Scientist: The target is a universal stress protein from Variovorax. Where does our 64-residue minibinder sit on it?

Target sequence: MYHRILVPIDGSPTAERGLREAIRLAAEQKGKLRLLHVIDDFPMLMEMSTISSFDASLQKLREYGESVLAAGKAAAAQSEVEVDTILREVTRGRIADVVIEEAKNAACDLVVMGTHGRRGFSRLALGSDADLVVRGSPVPVLLVRQEPGA

Starting binder: MSEEELIERARKLLRRLASHGPKDGEEYHLVLPYEDKSKKDVITARFYRDDDNVTVEIDISRKR

This is the structural model for those sequences.
Amino acid sequence: MYHRILVPIDGSPTAERGLREAIRLAAEQKGKLRLLHVIDDFPMLMEMSTISSFDASLQKLREYGESVLAAGKAAAAQSEVEVDTILREVTRGRIADVVIEEAKNAACDLVVMGTHGRRGFSRLALGSDADLVVRGSPVPVLLVRQEPGA
Amino acid sequence: MSEEELIERARKLLRRLASHGPKDGEEYHLVLPYEDKSKKDVITARFYRDDDNVTVEIDISRKR
């Protein structure tokens, strides 16, 4: 059975769908969740900020991340699933690297993510972060993929 | 964990995902990496609903 499931979340409906599936799996197996939110807006903030406005904007991103994690924790608690949370910031590198690192650090044995297919083709393609996680993960990855709008 | 334990855990997960199945318009895409020395073998499983059935397509390949 899979006992510790890493779930990246960002407040989107796509990520919520992955979280709901992870909660279902954990409830069935009496497993535990680790919810991860990654702040990756650093390049945009560098372009648009003075020093003081940069700090304020980053604080708002942190507050948003904490609210996303709190909502996910509350959802898991409704199903009596044990959960903890972690907020990470990436200034250089990729979200996928953080996901892979956290899966190792927390001794997770499964990663669950929601994802979209790409528009323009009838066949679904992974988003760049999901593809990188799948390629680099030392543990199984479950993607919950929603059919894209046209 | 031994190889046998990894295979049994993977088999149980596949069974659970297939028994419940995704909603219409969704897919499960499960990637099970297996790393042996300098080679990576990958099991991928796609789960989708077709009418009242859950179809599972399994591929075993050496992945990039």

Colleague: The binder's first strand pairs with a strand near the target's C-terminus, while its first helix lies against the target's N-terminus and a charged helix. All structures and binding changes here come from a prediction model and its scoring of the interface, not from experiments.

Scientist: The first candidate combines K12R and V31P. What do those positions do, and how does it fare?

Colleague: Binder Lys12, in the helix, touches target Met1. Binder Val31, in the strand, touches target Val134 and pairs with the backbone of Val141. The candidate is predicted to diminish binding greatly, and no reliable pose emerges. Proline lacks an amide hydrogen and may disrupt strand pairing, though neither substitution is isolated.

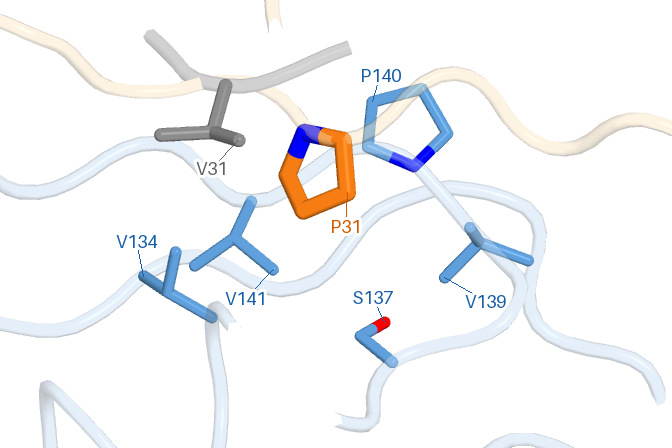
V31P overlaid on the earlier pose, with the old side chain gray, the new one orange, and target residues including Val134 and Val141 blue. These views use one predicted model apiece and draw its polar contacts as dashes; a bond that most other predictions lack is treated as absent in the text.

Scientist: What about H20R, in the helix?

Colleague: Binder His20 rests against target Arg24 and hydrogen-bonds to it. Arginine is superior by the score, making this the running best. It stays against Arg24 and forms salt bridges with target Glu21 and Glu28, which probably outweigh the nearby like charge.

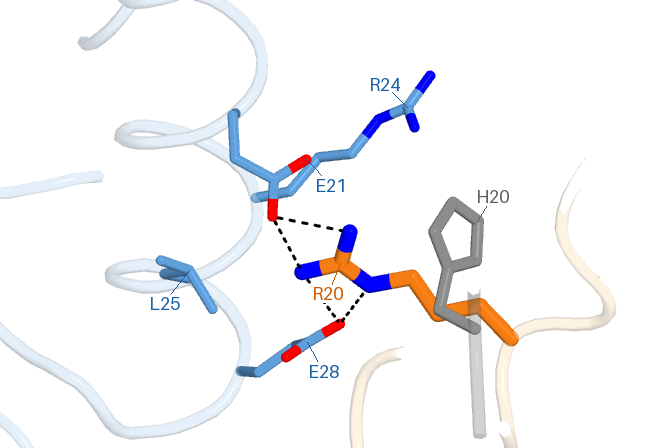
H20R beside target Glu21, Arg24 and Glu28.

Scientist: And S2T?

Colleague: Binder Ser2 sits in a loop with no persistent target contact. The score is essentially unchanged, so serine stays. Threonine finds no partner either.

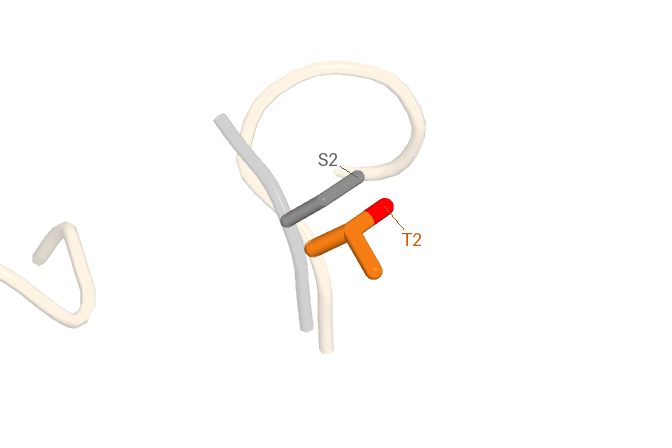
S2T, with no target residue close enough to draw.

Scientist: What happens with H29A?

Colleague: Binder His29, in the strand, touches target Leu124 and Leu143 and pairs with the latter's backbone. Alanine is predicted to diminish binding. It keeps the backbone bond but trades both leucine contacts for target Phe121, and may be too small to cover this nonpolar patch.

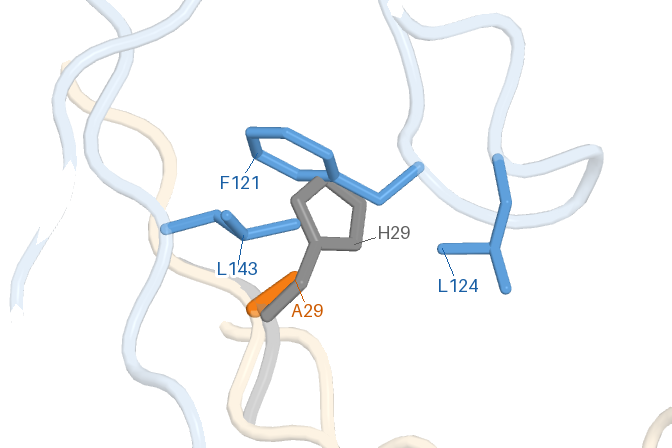
H29A among target Phe121, Leu124 and Leu143.

Scientist: Further along the strand, what does P33K do?

Colleague: Binder Pro33 nestles against target Pro138, Val139 and Pro140. This candidate is far inferior by the score. Lysine hydrogen-bonds to the target backbone at Val134 and Arg135, apparently a poor exchange for proline's compact nonpolar fit.

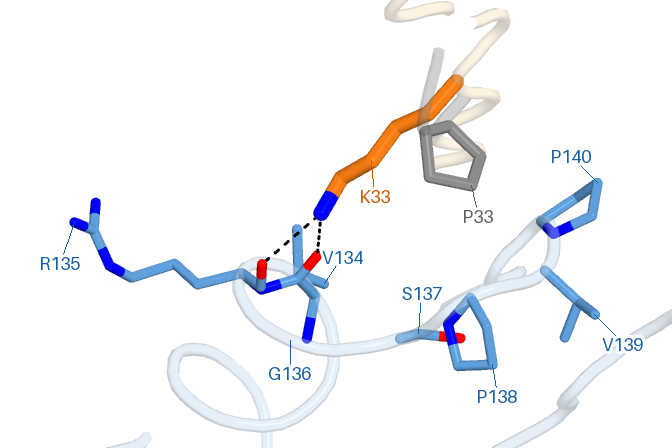
P33K beside the target stretch from Val134 to Pro140.

Scientist: Suppose Y28V and H29A come together.

Colleague: Binder Tyr28 hydrogen-bonds to target Arg17 and Glu21 and lies against Glu21, Leu142 and Val144, while binder His29 covers its leucine patch. The pair is predicted to diminish binding. Valine keeps only the nonpolar contacts, and alanine touches target Phe121 and Leu143. Since H29A is unfavorable alone, valine's share is unclear here.

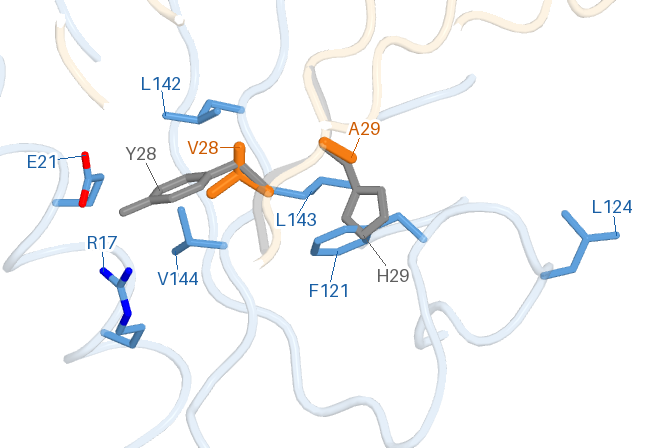
Y28V and H29A with target Arg17, Glu21, Phe121 and Leu142 to Val144.

Scientist: How about K63L with R64H, at the binder's tail?

Colleague: Neither Lys63 nor Arg64 holds a lasting contact with the target. Together the substitutions are predicted to boost binding, and both join the running best. Leucine settles against target Val134 and Arg135, and the histidine's backbone hydrogen-bonds to Arg135. The tail seems to gain a foothold, though the credit cannot be divided.

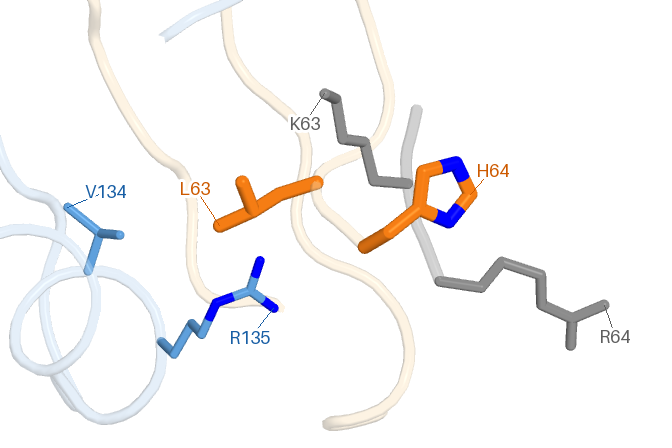
K63L and R64H beside target Val134 and Arg135.

Scientist: Back in the helix, what of R9M?

Colleague: Binder Arg9 touches target Tyr2, hydrogen-bonds to the backbone of Met1 and forms a salt bridge with Asp109. By the score, methionine is inferior. Only the Tyr2 contact survives, suggesting that the polar interactions matter.

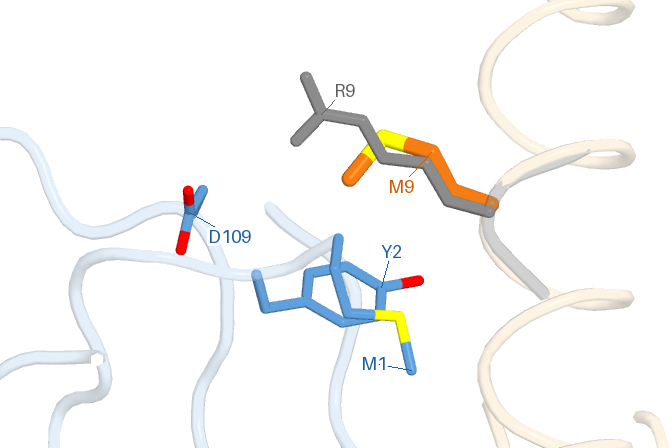
R9M near target Met1, Tyr2 and Asp109.

Scientist: What does H29L give?

Colleague: It replaces the binder histidine lying against target Leu124 and Leu143, and predicted binding holds level, so His29 stays. Leucine keeps both the backbone bond and the packing with Leu143. Nonpolar bulk may supply what alanine lacks.

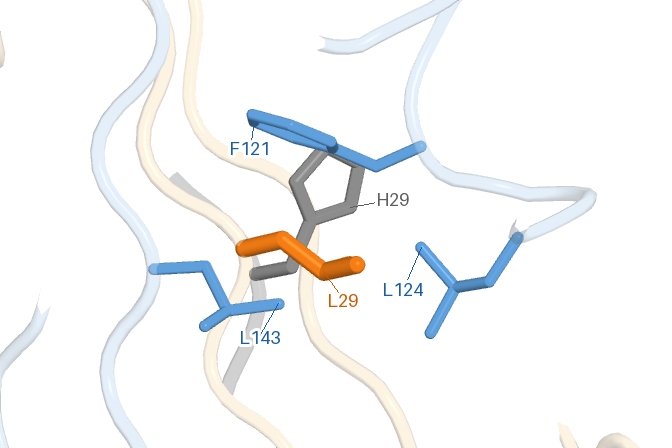
H29L with target Phe121, Leu124 and Leu143.

Scientist: And L63Y?

Colleague: Binder Leu63 leans on target Val134 and Arg135. Tyrosine scores about the same and is not adopted. It adds contacts with target Leu124 and Leu126 and a hydrogen bond to Asp131, so the contacts alone don't explain the tie.

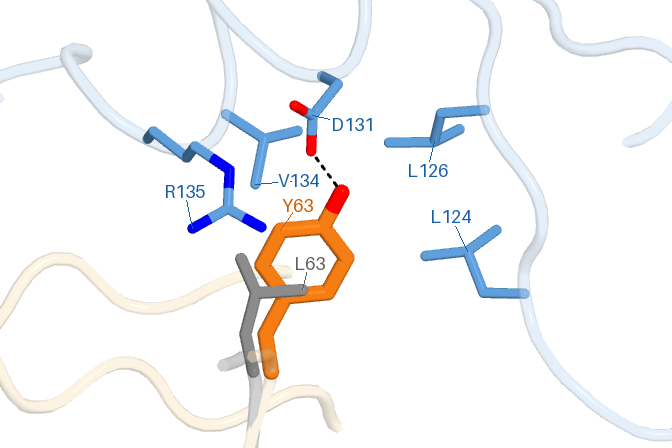
L63Y among target Leu124, Leu126, Asp131, Val134 and Arg135.

Scientist: What follows from L30Q?

Colleague: Binder Leu30, midway along the strand, meets target Leu142. Glutamine is predicted to diminish binding sharply, and the binder cannot be placed with confidence. A polar amide is probably costly to bury against this hydrophobic surface.

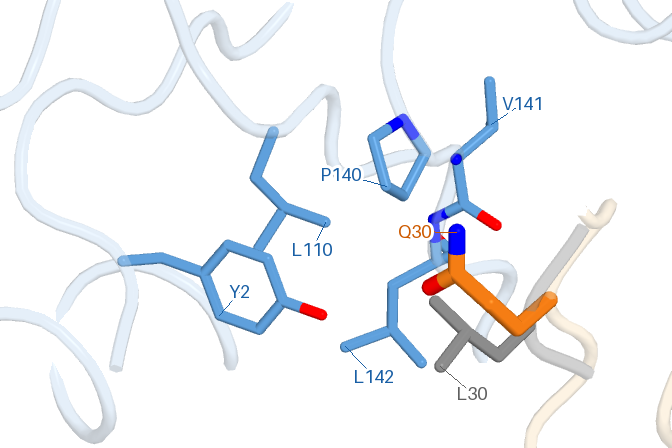
L30Q overlaid on the earlier pose, near target Tyr2, Leu110 and Leu142.

Scientist: K40R is in the binder's second strand. How does it do?

Colleague: Binder Lys40 touches target Arg135. The candidate is superior by the score and becomes the running best. Arginine lies against target Arg135 and Gly136 and hydrogen-bonds to the backbone of Val134, Arg135 and Ser137. Its broad guanidinium group likely suits the carbonyls exposed where that helix ends.

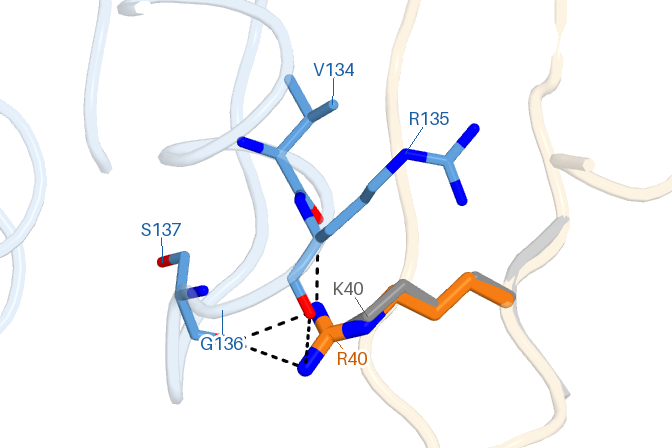
K40R beside target Val134, Arg135, Gly136 and Ser137.

Scientist: What about L17R with L30V?

Colleague: Binder Leu17, in the helix, only grazes target Glu21 and Leu25, while binder Leu30 meets target Leu142. The combination is predicted to diminish binding. Arginine pairs with target Glu21 but approaches Arg24, and valine only skims the target's Pro140 to Leu142. Either repulsion or looser packing could be responsible.

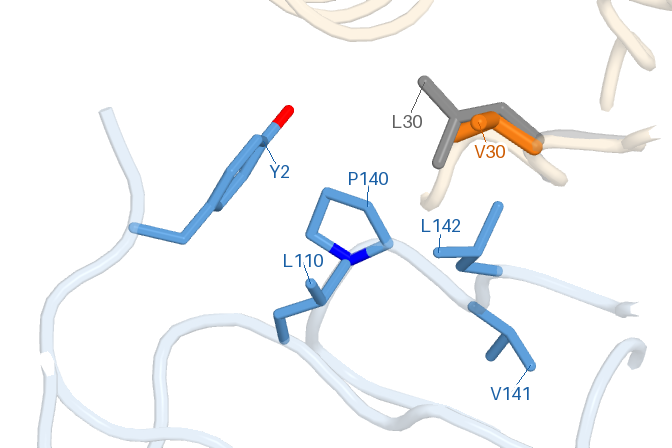
L30V near target Pro140, Val141 and Leu142.

Scientist: And R20Y together with P33A?

Colleague: Binder Arg20 bridges target Glu21 and Glu28, and binder Pro33 fits against target Pro138 to Pro140. The result is far inferior by the score, with no dependable pose. Removing the charge and the proline ring plausibly weakens separate anchors, but their individual costs are unknown.

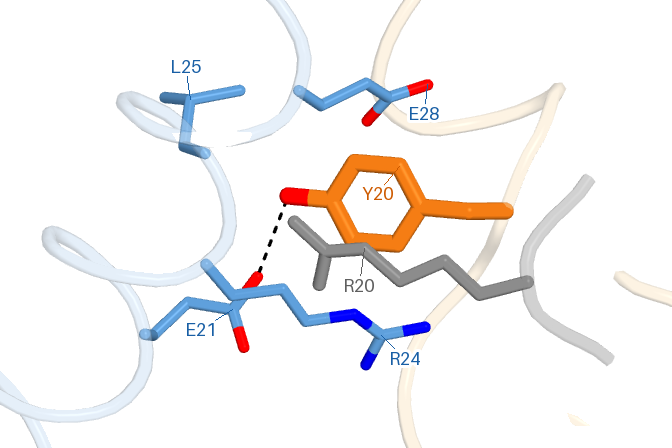
R20Y with target Glu21, Arg24 and Glu28.

Scientist: What does L17R do alone?

Colleague: Binder Leu17 again starts in faint contact with target Glu21 and Leu25. Arginine is predicted to diminish binding. It forms salt bridges with target Glu21 and Glu28, but sits near Arg24, and binder Leu6, Leu13 and Arg16 lose packing contacts. It may crowd glutamates that the binder's other arginines already serve.

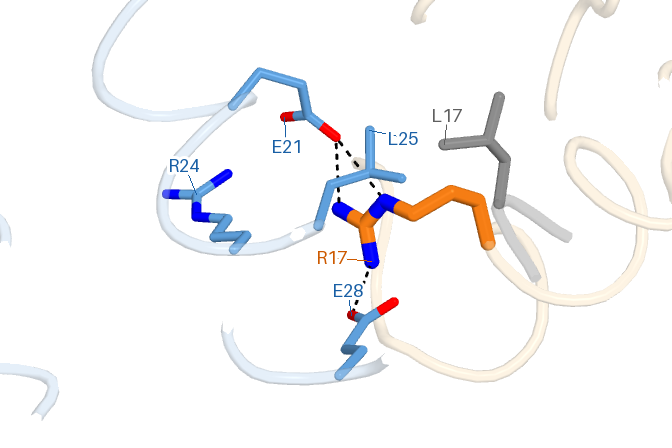
L17R among target Glu21, Arg24, Leu25 and Glu28.

Scientist: And Y28V alone?

Colleague: Binder Tyr28 combines packing with hydrogen bonds to target Arg17 and Glu21. Valine comes out inferior by the score. It still touches target Leu142 and Val144, but those hydrogen bonds vanish, as do backbone bonds from binder Gly25 and Glu27 to target Arg145. Tyrosine probably steadies this end of the strand.

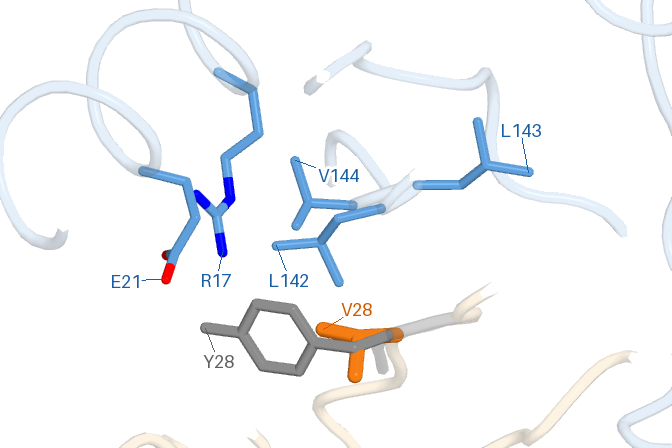
Y28V with target Arg17, Glu21, Leu142 and Val144.

Scientist: How do R16N and H29F fare together?

Colleague: Binder Arg16, in the helix, forms a salt bridge with target Glu28, and binder His29 touches target Leu124 and Leu143. This candidate is predicted to diminish binding. Asparagine offers Glu28 only a hydrogen bond, whereas phenylalanine keeps histidine's contacts and adds target Thr115. The lost salt bridge is a plausible cause, but neither substitution appears alone.

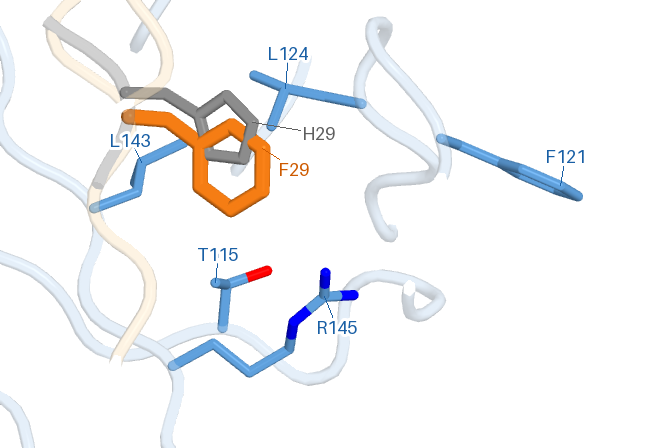
H29F near target Thr115, Leu124 and Leu143.

Scientist: What about L30V by itself?

Colleague: Binder Leu30 rests on target Leu142. With valine the score is about even, so leucine is retained. Valine makes only glancing contact, which suggests, given the glutamine result, that nonpolar character matters more here than size. It also points to L17R as the liability in their earlier pairing.

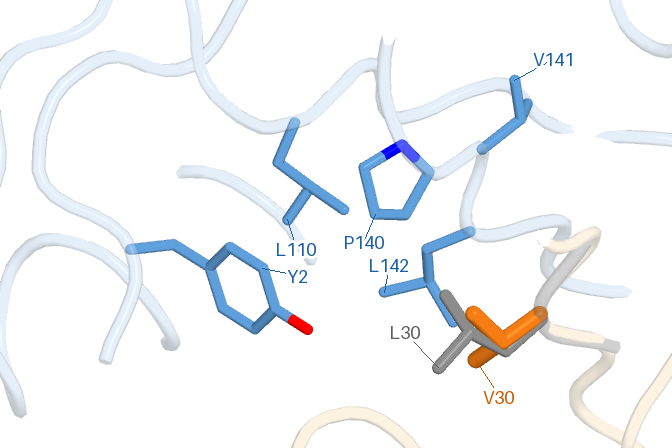
L30V with target Tyr2, Leu110 and Pro140 to Leu142.

Scientist: Which design is best overall?

Colleague: The one carrying H20R, K40R, K63L and R64H. It is far superior to the start by the score, and its interface is predicted with confidence.

Final binder: MSEEELIERARKLLRRLASRGPKDGEEYHLVLPYEDKSKRDVITARFYRDDDNVTVEIDISRLH

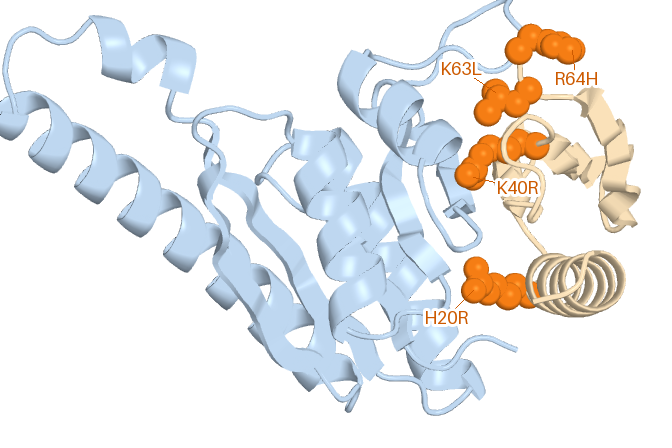
The final complex, with the target pale blue, the binder pale orange and the substituted side chains as orange spheres.

Scientist: So what does this target want from a binder?

Colleague: The predictions favor a strand paired with the target backbone at Val141, Leu143 and Arg145. Along that binder strand, they favor tyrosine at 28 for both packing and hydrogen bonds, histidine or leucine at 29, leucine or valine at 30, the original valine at 31, and proline at 33 against the target's loop.

In the binder's helix, they favor arginine at 9, near the target's N-terminus, and at 20 and probably 16, facing its glutamates. Around target Val134 and Arg135, they favor binder Arg40 bonding to the backbone and a tail with leucine or tyrosine at 63 alongside His64.

They disfavor shrinking binder positions 28 and 29, glutamine at 30, lysine at 33, an extra arginine at 17, and probably proline at 31. New contacts are not enough in these models when they cost the binder its main existing fit.